A lone arginine, sharing a patch of β-strands with three acidic residues, marked the site that a 113-residue nanobody (VHH) was modelled against on a bacterial sulfurtransferase of the TusA family. All structures and binding effects described here were predicted by computation, and none was measured in the laboratory.

Target sequence: MSFLDITGDVCPMTLVRVRMALEQVGPGQELEILMAPGEPVASIPRTLRDEGHEVVSVERDGGAFRVRVRKKA

Starting nanobody: QVQLQESGGGLVQPGGSLRLSCAASGTLLSLRSVGWYRQAPGKERELVASINRNDYTLYAESVEGRFTISRDNVKNTLYLQMNSLKPEDTAMYYCRDLRARSWGQGTQVTVSS

The predicted pose of the binder on its target:
Amino acid sequence: MSFLDITGDVCPMTLVRVRMALEQVGPGQELEILMAPGEPVASIPRTLRDEGHEVVSVERDGGAFRVRVRKKA
Amino acid sequence: QVQLQESGGGLVQPGGSLRLSCAASGTLLSLRSVGWYRQAPGKERELVASINRNDYTLYAESVEGRFTISRDNVKNTLYLQMNSLKPEDTAMYYCRDLRARSWGQGTQVTVSS
Repeated sequence: MSFLDITGDVCPMTLVRVRMALEQVGPGQELEILMAPGEPVASIPRTLRDEGHEVVSVERDGGAFRVRVRKKA
Repeated sequence: QVQLQESGGGLVQPGGSLRLSCAASGTLLSLRSVGWYRQAPGKERELVASINRNDYTLYAESVEGRFTISRDNVKNTLYLQMNSLKPEDTAMYYCRDLRARSWGQGTQVTVSS
């Protein structure tokens, strides 16, 4: 499973880095994303769903969130 | 082979301080997202503090202002300075690459009078 840490990034770099990481992920494969609470976790999962990806889970991990995304076919 | 070895735990009174260390081999901590987790009895593991390759640090709300994560890139060692310790900080503490799926043995921190 691929992994990306965007906890230090701010909009729009957060989404830019997520999209770049997804380019390296095969269709149906997963990317795990570590992100800060607040705006990133509020917006990125919705944006990825709107683009056709599956948001498998959003889980709090202490001071961060872990988001698993399955790349669209 | 990546190996992470925690040390520095112990028994301390409330209000005291401890410094945890994590010596790494087989990888460079400066190139990874690394951090400290803790697990208190009966609770899930939680990420307490992390530092990424760009030196951005993140803390759980319960420890912010009291704990400080740092990394010595020459020694390839991660640290957690824990000040103003409280009984609720009692837990097993683990050093971890944030992408890893396995856990080491950890180091016990016990805060009691």

Residues were numbered sequentially along each chain, not by an antibody scheme. The site comprised target F3, L4, D5, E32, L34, D61, A64 and the arginine, R66, on strands, with T7, G8, G62 and G63 in loops. The nanobody met it with all three CDRs and two framework residues: Y37 hydrogen-bonded to target D61 and R66, and the backbone of L47 to target D61. Each variant carried one swap in the nanobody and was compared with the parent, the best design up to that point.

Y56T replaced a CDR2 tyrosine that lay against target T7 and G8. Its predicted effect was weaker binding, and the variant could not be placed on the target with confidence. Glycine leaves the loop backbone exposed, and threonine may have been too small to cover it as a flat ring could.

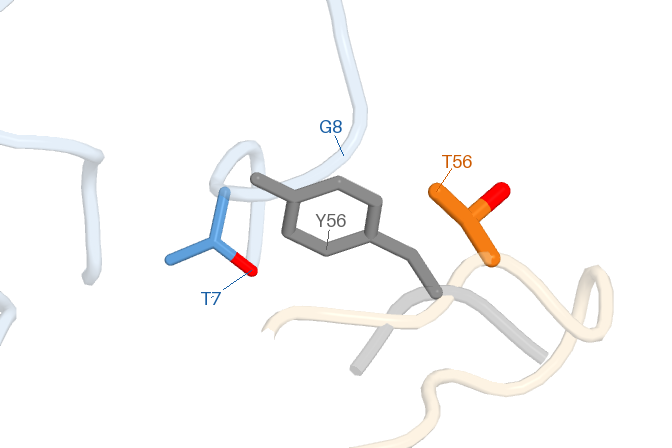
Y56T beside target T7 and G8, with the old side chain in gray, the new one in orange and target residues in blue. Throughout, dashed lines are the polar contacts of just the one model drawn; only those that persist from model to model count as bonds in the text.

Y56D put an acid in place of the same ring over target T7 and G8. The variant was predicted to perform worse than the parent, and no reliable pose emerged. Aspartate offered little packing surface, and its charge may also have been unwelcome near an already acidic site.

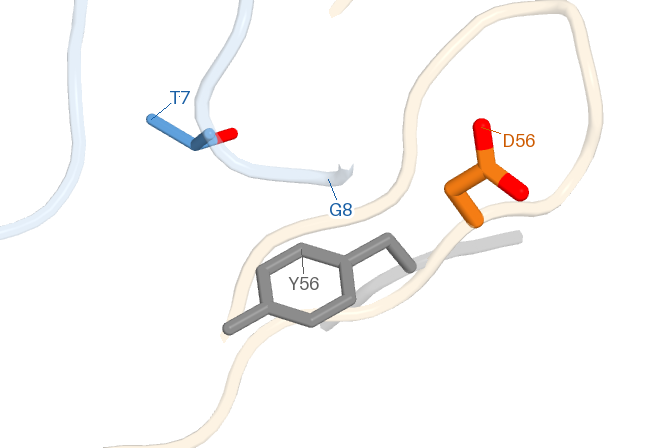
Y56D with target T7 and G8.

Y56N exchanged that tyrosine, and its contact with target T7 and G8, for a neutral amide. This binder was expected to stick less well than the parent, and its position was uncertain. Since asparagine resembles aspartate without the charge, loss of the ring seemed the simpler explanation for both.

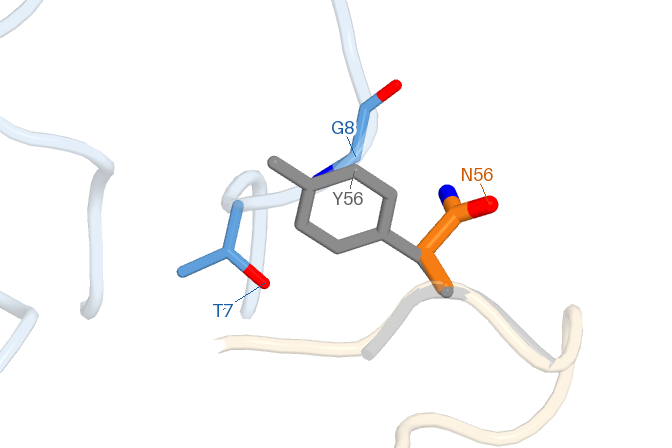
Y56N, laid onto the parent's pose, with target T7 and G8.

S33N enlarged a CDR1 serine that packed against target D5 and hydrogen-bonded to it. The variant showed greatly reduced predicted binding and had no dependable pose. Asparagine can also donate hydrogen bonds, so the difficulty probably lay in fitting a larger group where a hydroxyl had reached the carboxylate.

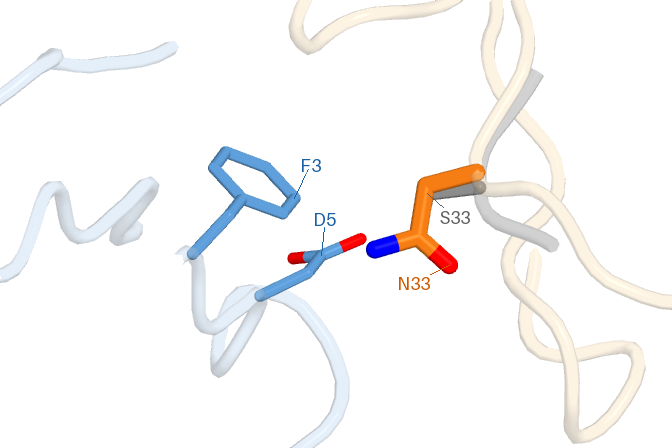
S33N with target F3 and D5.

R99L altered a CDR3 arginine that rested on target F3. Binding was predicted to become much weaker, and the arrangement of the complex was left unresolved. Although leucine is hydrophobic, its short, branched side chain may have lacked the reach or shape to lie along the target's ring.

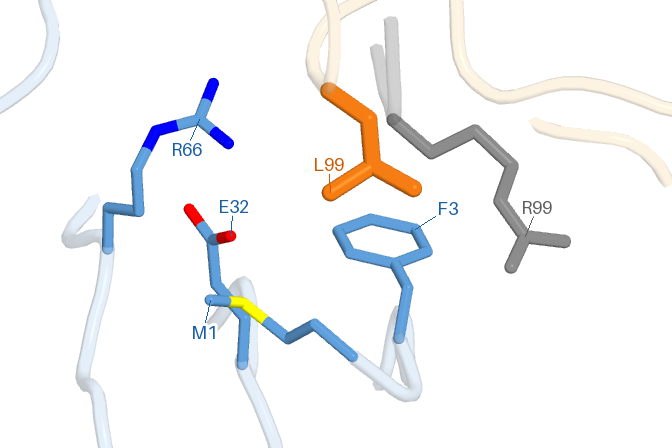
R99L with target M1, F3, E32 and R66.

R101Y changed a CDR3 arginine that only grazed target M1 and E32. In the prediction, the variant performed worse than the parent and found no well-defined pose. Such slight contacts did not explain the loss, though a longer-range attraction to target E32 might have been given up.

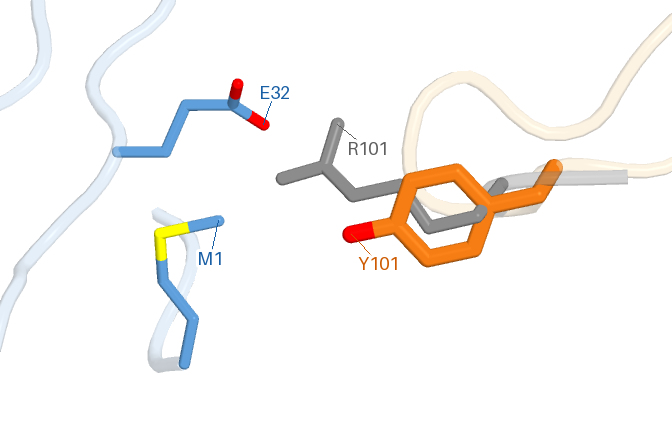
R101Y with target M1 and E32.

L98R replaced a CDR3 leucine whose backbone hydrogen-bonded to target R66. The binder was predicted to hold the target about as well as the parent, and the swap was not kept. The new arginine retained that bond, packed against target L34, and formed both a salt bridge with target D61 and a hydrogen bond to its backbone.

However, it also brought positive charge close to target R66. Elsewhere, nanobody Y37 lost its hydrogen bond to R66, L47 its backbone bond to D61, and L58 its contact with A64. The gains and losses apparently cancelled.

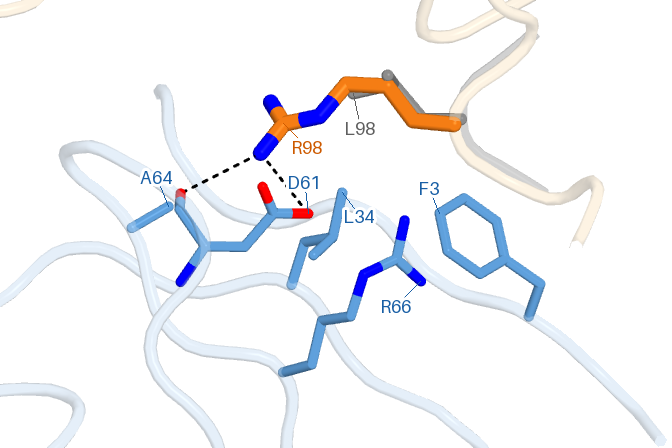
L98R with target F3, L34, D61, A64 and R66.

R101H substituted histidine for the arginine that brushed target M1 and E32. Computed binding was reduced, and the pose was unreliable. As with tyrosine, the contacts gave no clear reason, although both swaps traded a flexible cation for a largely uncharged ring.

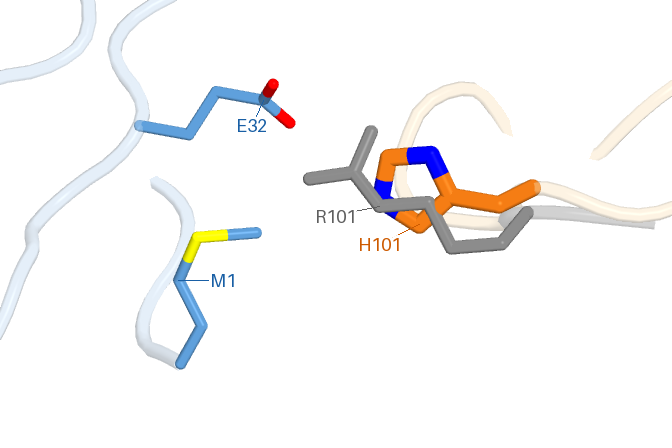
R101H with target M1 and E32.

R99K put lysine in place of the arginine lying on target F3. Binding was expected to be neither stronger nor weaker, so the parent stood. Lysine also packed against F3, suggesting that its long chain could supply the same contact and that the guanidinium group was dispensable.

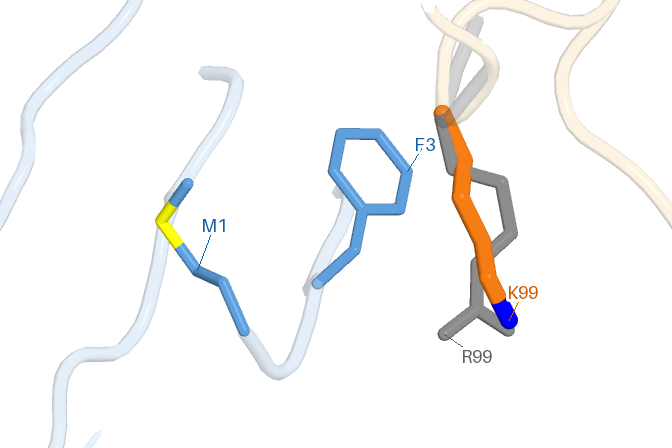
R99K with target M1 and F3.

R96I removed a CDR3 arginine whose charge sat close to that of target R66. The variant was predicted to perform far worse than the parent, with no trustworthy placement on the target. Relieving the apparent repulsion was evidently not enough. A β-branched, nonpolar residue may have suited this polar spot poorly or disturbed the base of the loop.

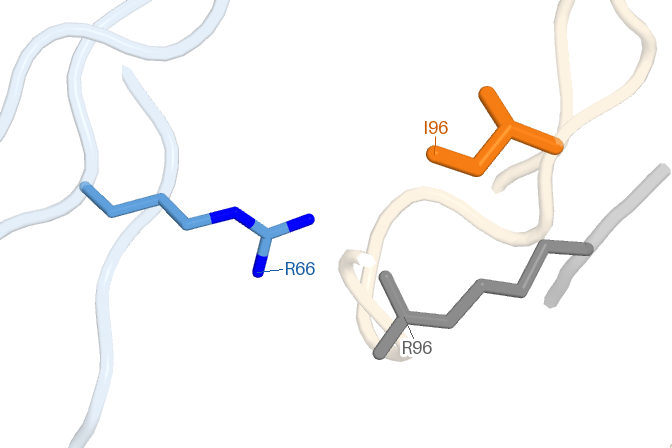
R96I with target R66.

Y56I introduced an aliphatic side chain where the CDR2 tyrosine covered target T7 and G8. This binder was modelled as sticking less well than the parent, and it too lacked a settled pose. Hydrophobicity alone therefore seemed no substitute for the size and flat face of tyrosine.

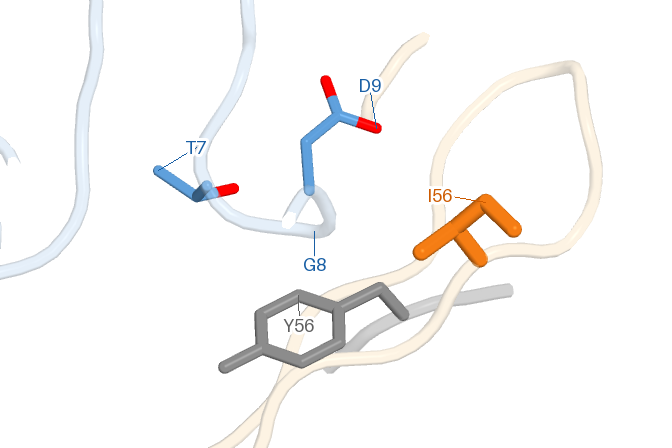
Y56I with target T7, G8 and D9.

R96K exchanged the arginine near target R66 for lysine. The variant showed improved predicted binding and became the parent. The lysine still lay close to the like charge of R66, so the contacts did not account for the gain. Possibly a slimmer side chain fitted more easily while keeping the length and polarity that isoleucine lacked.

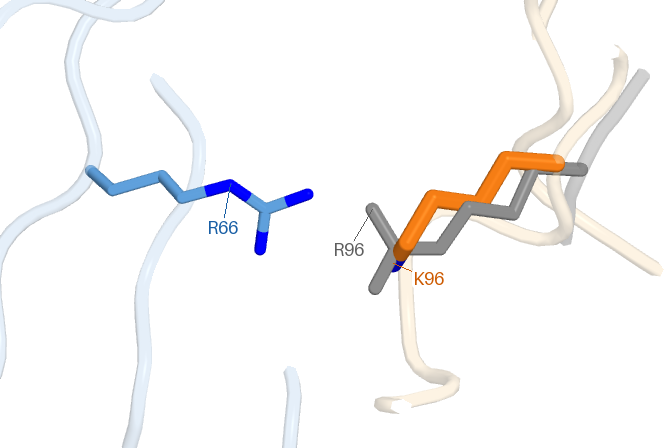
R96K with target R66.

R99F, made in the parent carrying R96K, replaced the CDR3 arginine that packed on target F3. Its predicted effect was stronger binding, and it was carried forward with R96K. The phenylalanine kept the contact with F3 and extended it to target L4, D5, E32 and L34, while nanobody K96 no longer lay close to target R66.

A broad, rigid ring probably covered these strands better than a flexible cation, and the eased repulsion may have helped. The contrast with leucine pointed to size and shape, although leucine had been tried before R96K was in place.

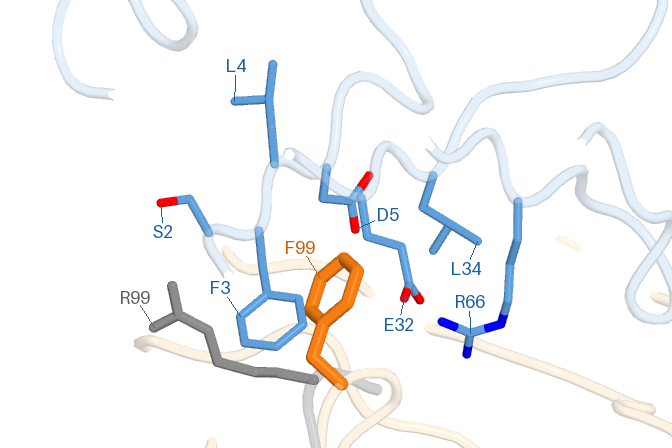
R99F with target S2, F3, L4, D5, E32, L34 and R66.

N52Y changed a CDR2 asparagine that, in the new parent, hydrogen-bonded to both the side chain and the backbone of target T7. The variant was predicted to perform far worse, and no convincing pose was obtained. Tyrosine was probably too large to bring its hydroxyl to where the amide had been.

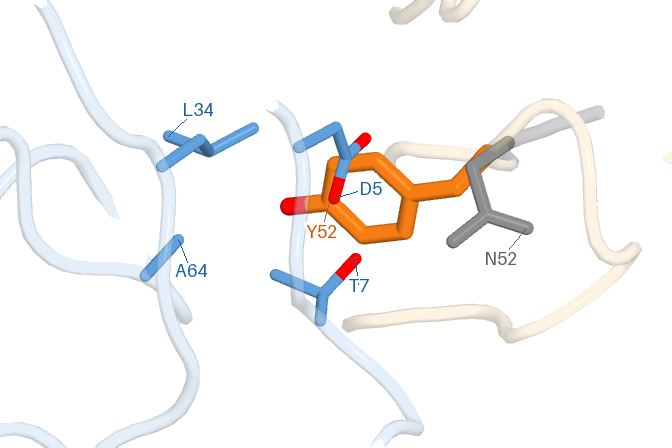
N52Y, laid onto the parent's pose, with target D5, T7, L34 and A64.

L58H replaced a CDR2 leucine that had touched target G63 and A64 at the start and now packed against T7 and A64. The binder was expected to stick far less well than the parent, and its orientation was in doubt. A polar ring presumably made a poor partner for the methyl groups of these two target residues.

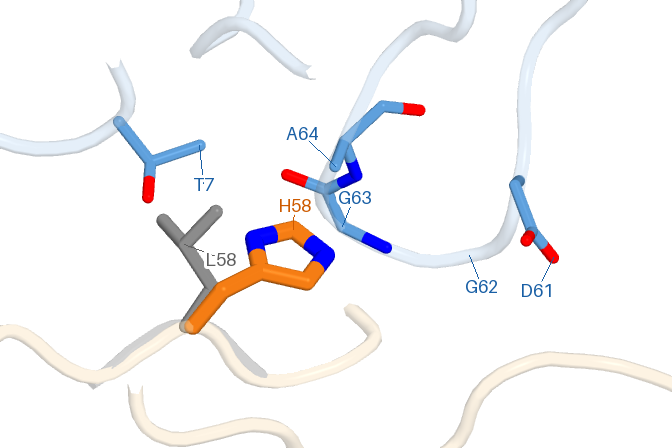
L58H, laid onto the parent's pose, with target T7, D61, G62, G63 and A64.

S33N was tried again in the parent carrying R96K+R99F, where the serine still packed against and hydrogen-bonded to target D5. Predicted binding was sharply reduced, and the pose was again indeterminate. The same result in two backgrounds supported a tight steric requirement at this position.

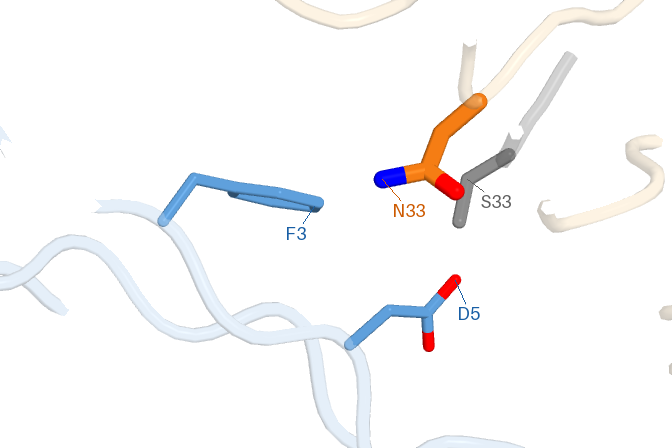
S33N in the R96K+R99F background, with target F3 and D5.

N52L put a nonpolar residue of similar size in place of the asparagine bonded to target T7. Binding was computed to be much weaker, with no credible pose. Because leucine adds little bulk, the result implicated the lost hydrogen bonds and not crowding alone.

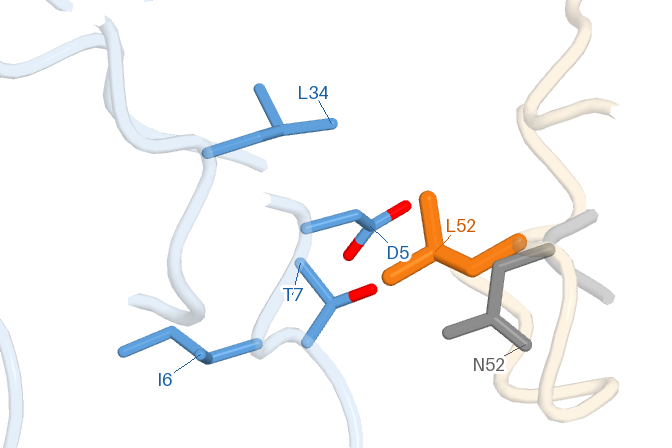
N52L, laid onto the parent's pose, with target D5, I6, T7 and L34.

N52F exchanged the same amide, and its bonds to target T7, for a phenyl ring. The variant performed far worse than the parent in the prediction and could not be positioned reliably. Phenylalanine probably combined the drawbacks of tyrosine and leucine, being both bulky and unable to replace the bonds.

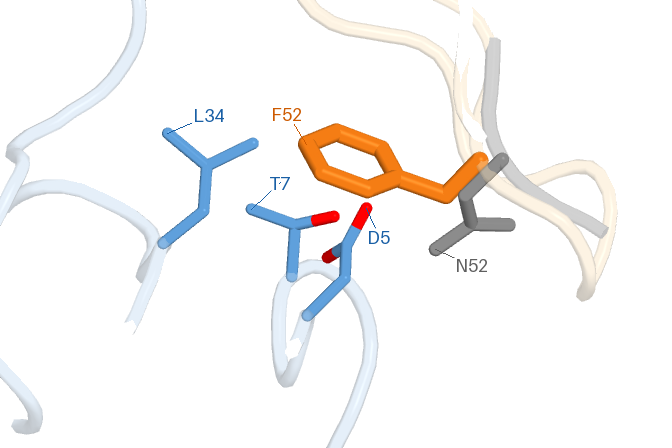
N52F, laid onto the parent's pose, with target D5, T7 and L34.

The best design overall carried R96K+R99F. It was predicted to bind far better than the starting nanobody, although confidence in its modelled interface was only moderate.

Final nanobody: QVQLQESGGGLVQPGGSLRLSCAASGTLLSLRSVGWYRQAPGKERELVASINRNDYTLYAESVEGRFTISRDNVKNTLYLQMNSLKPEDTAMYYCKDLFARSWGQGTQVTVSS

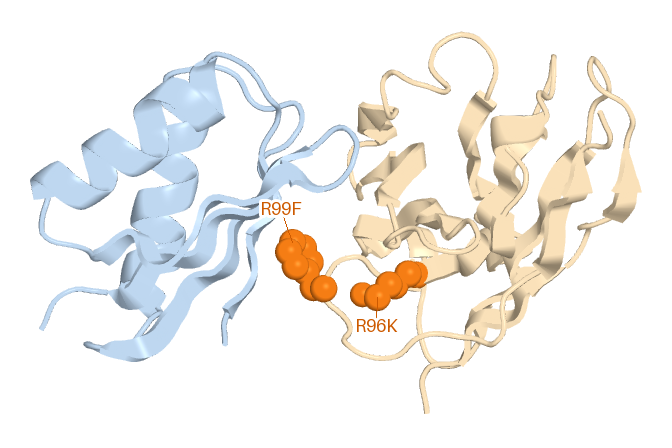
The final complex, with the target in pale blue, the nanobody in pale orange and the side chains that differ from the start as orange spheres.

Taken together, the predictions favored an aromatic ring at nanobody position 99, spread across target F3, L4, D5, E32 and L34, and compact polar residues at the hydrogen-bonding positions, S33 for target D5 and N52 for target T7. They also favored the broad ring of Y56 over target T7 and G8, and nonpolar L58 against target T7 and A64. Lysine was preferred at nanobody position 96 and arginine at 101, for reasons the contacts left open. Around target D61 and R66, the final model relied on hydrogen bonds from nanobody Y37 and the L98 backbone, together with packing by L47; Y37 and L47 were never varied.

The predictions argued against enlarging the nanobody's residue 33, putting hydrophobic or aromatic residues at 52, removing the ring at 56, and using histidine at 58, isoleucine at 96, leucine at 99 or a ring at 101. Adding a salt bridge to target D61 brought no predicted benefit when it came with positive charge beside target R66 and the loss of existing contacts.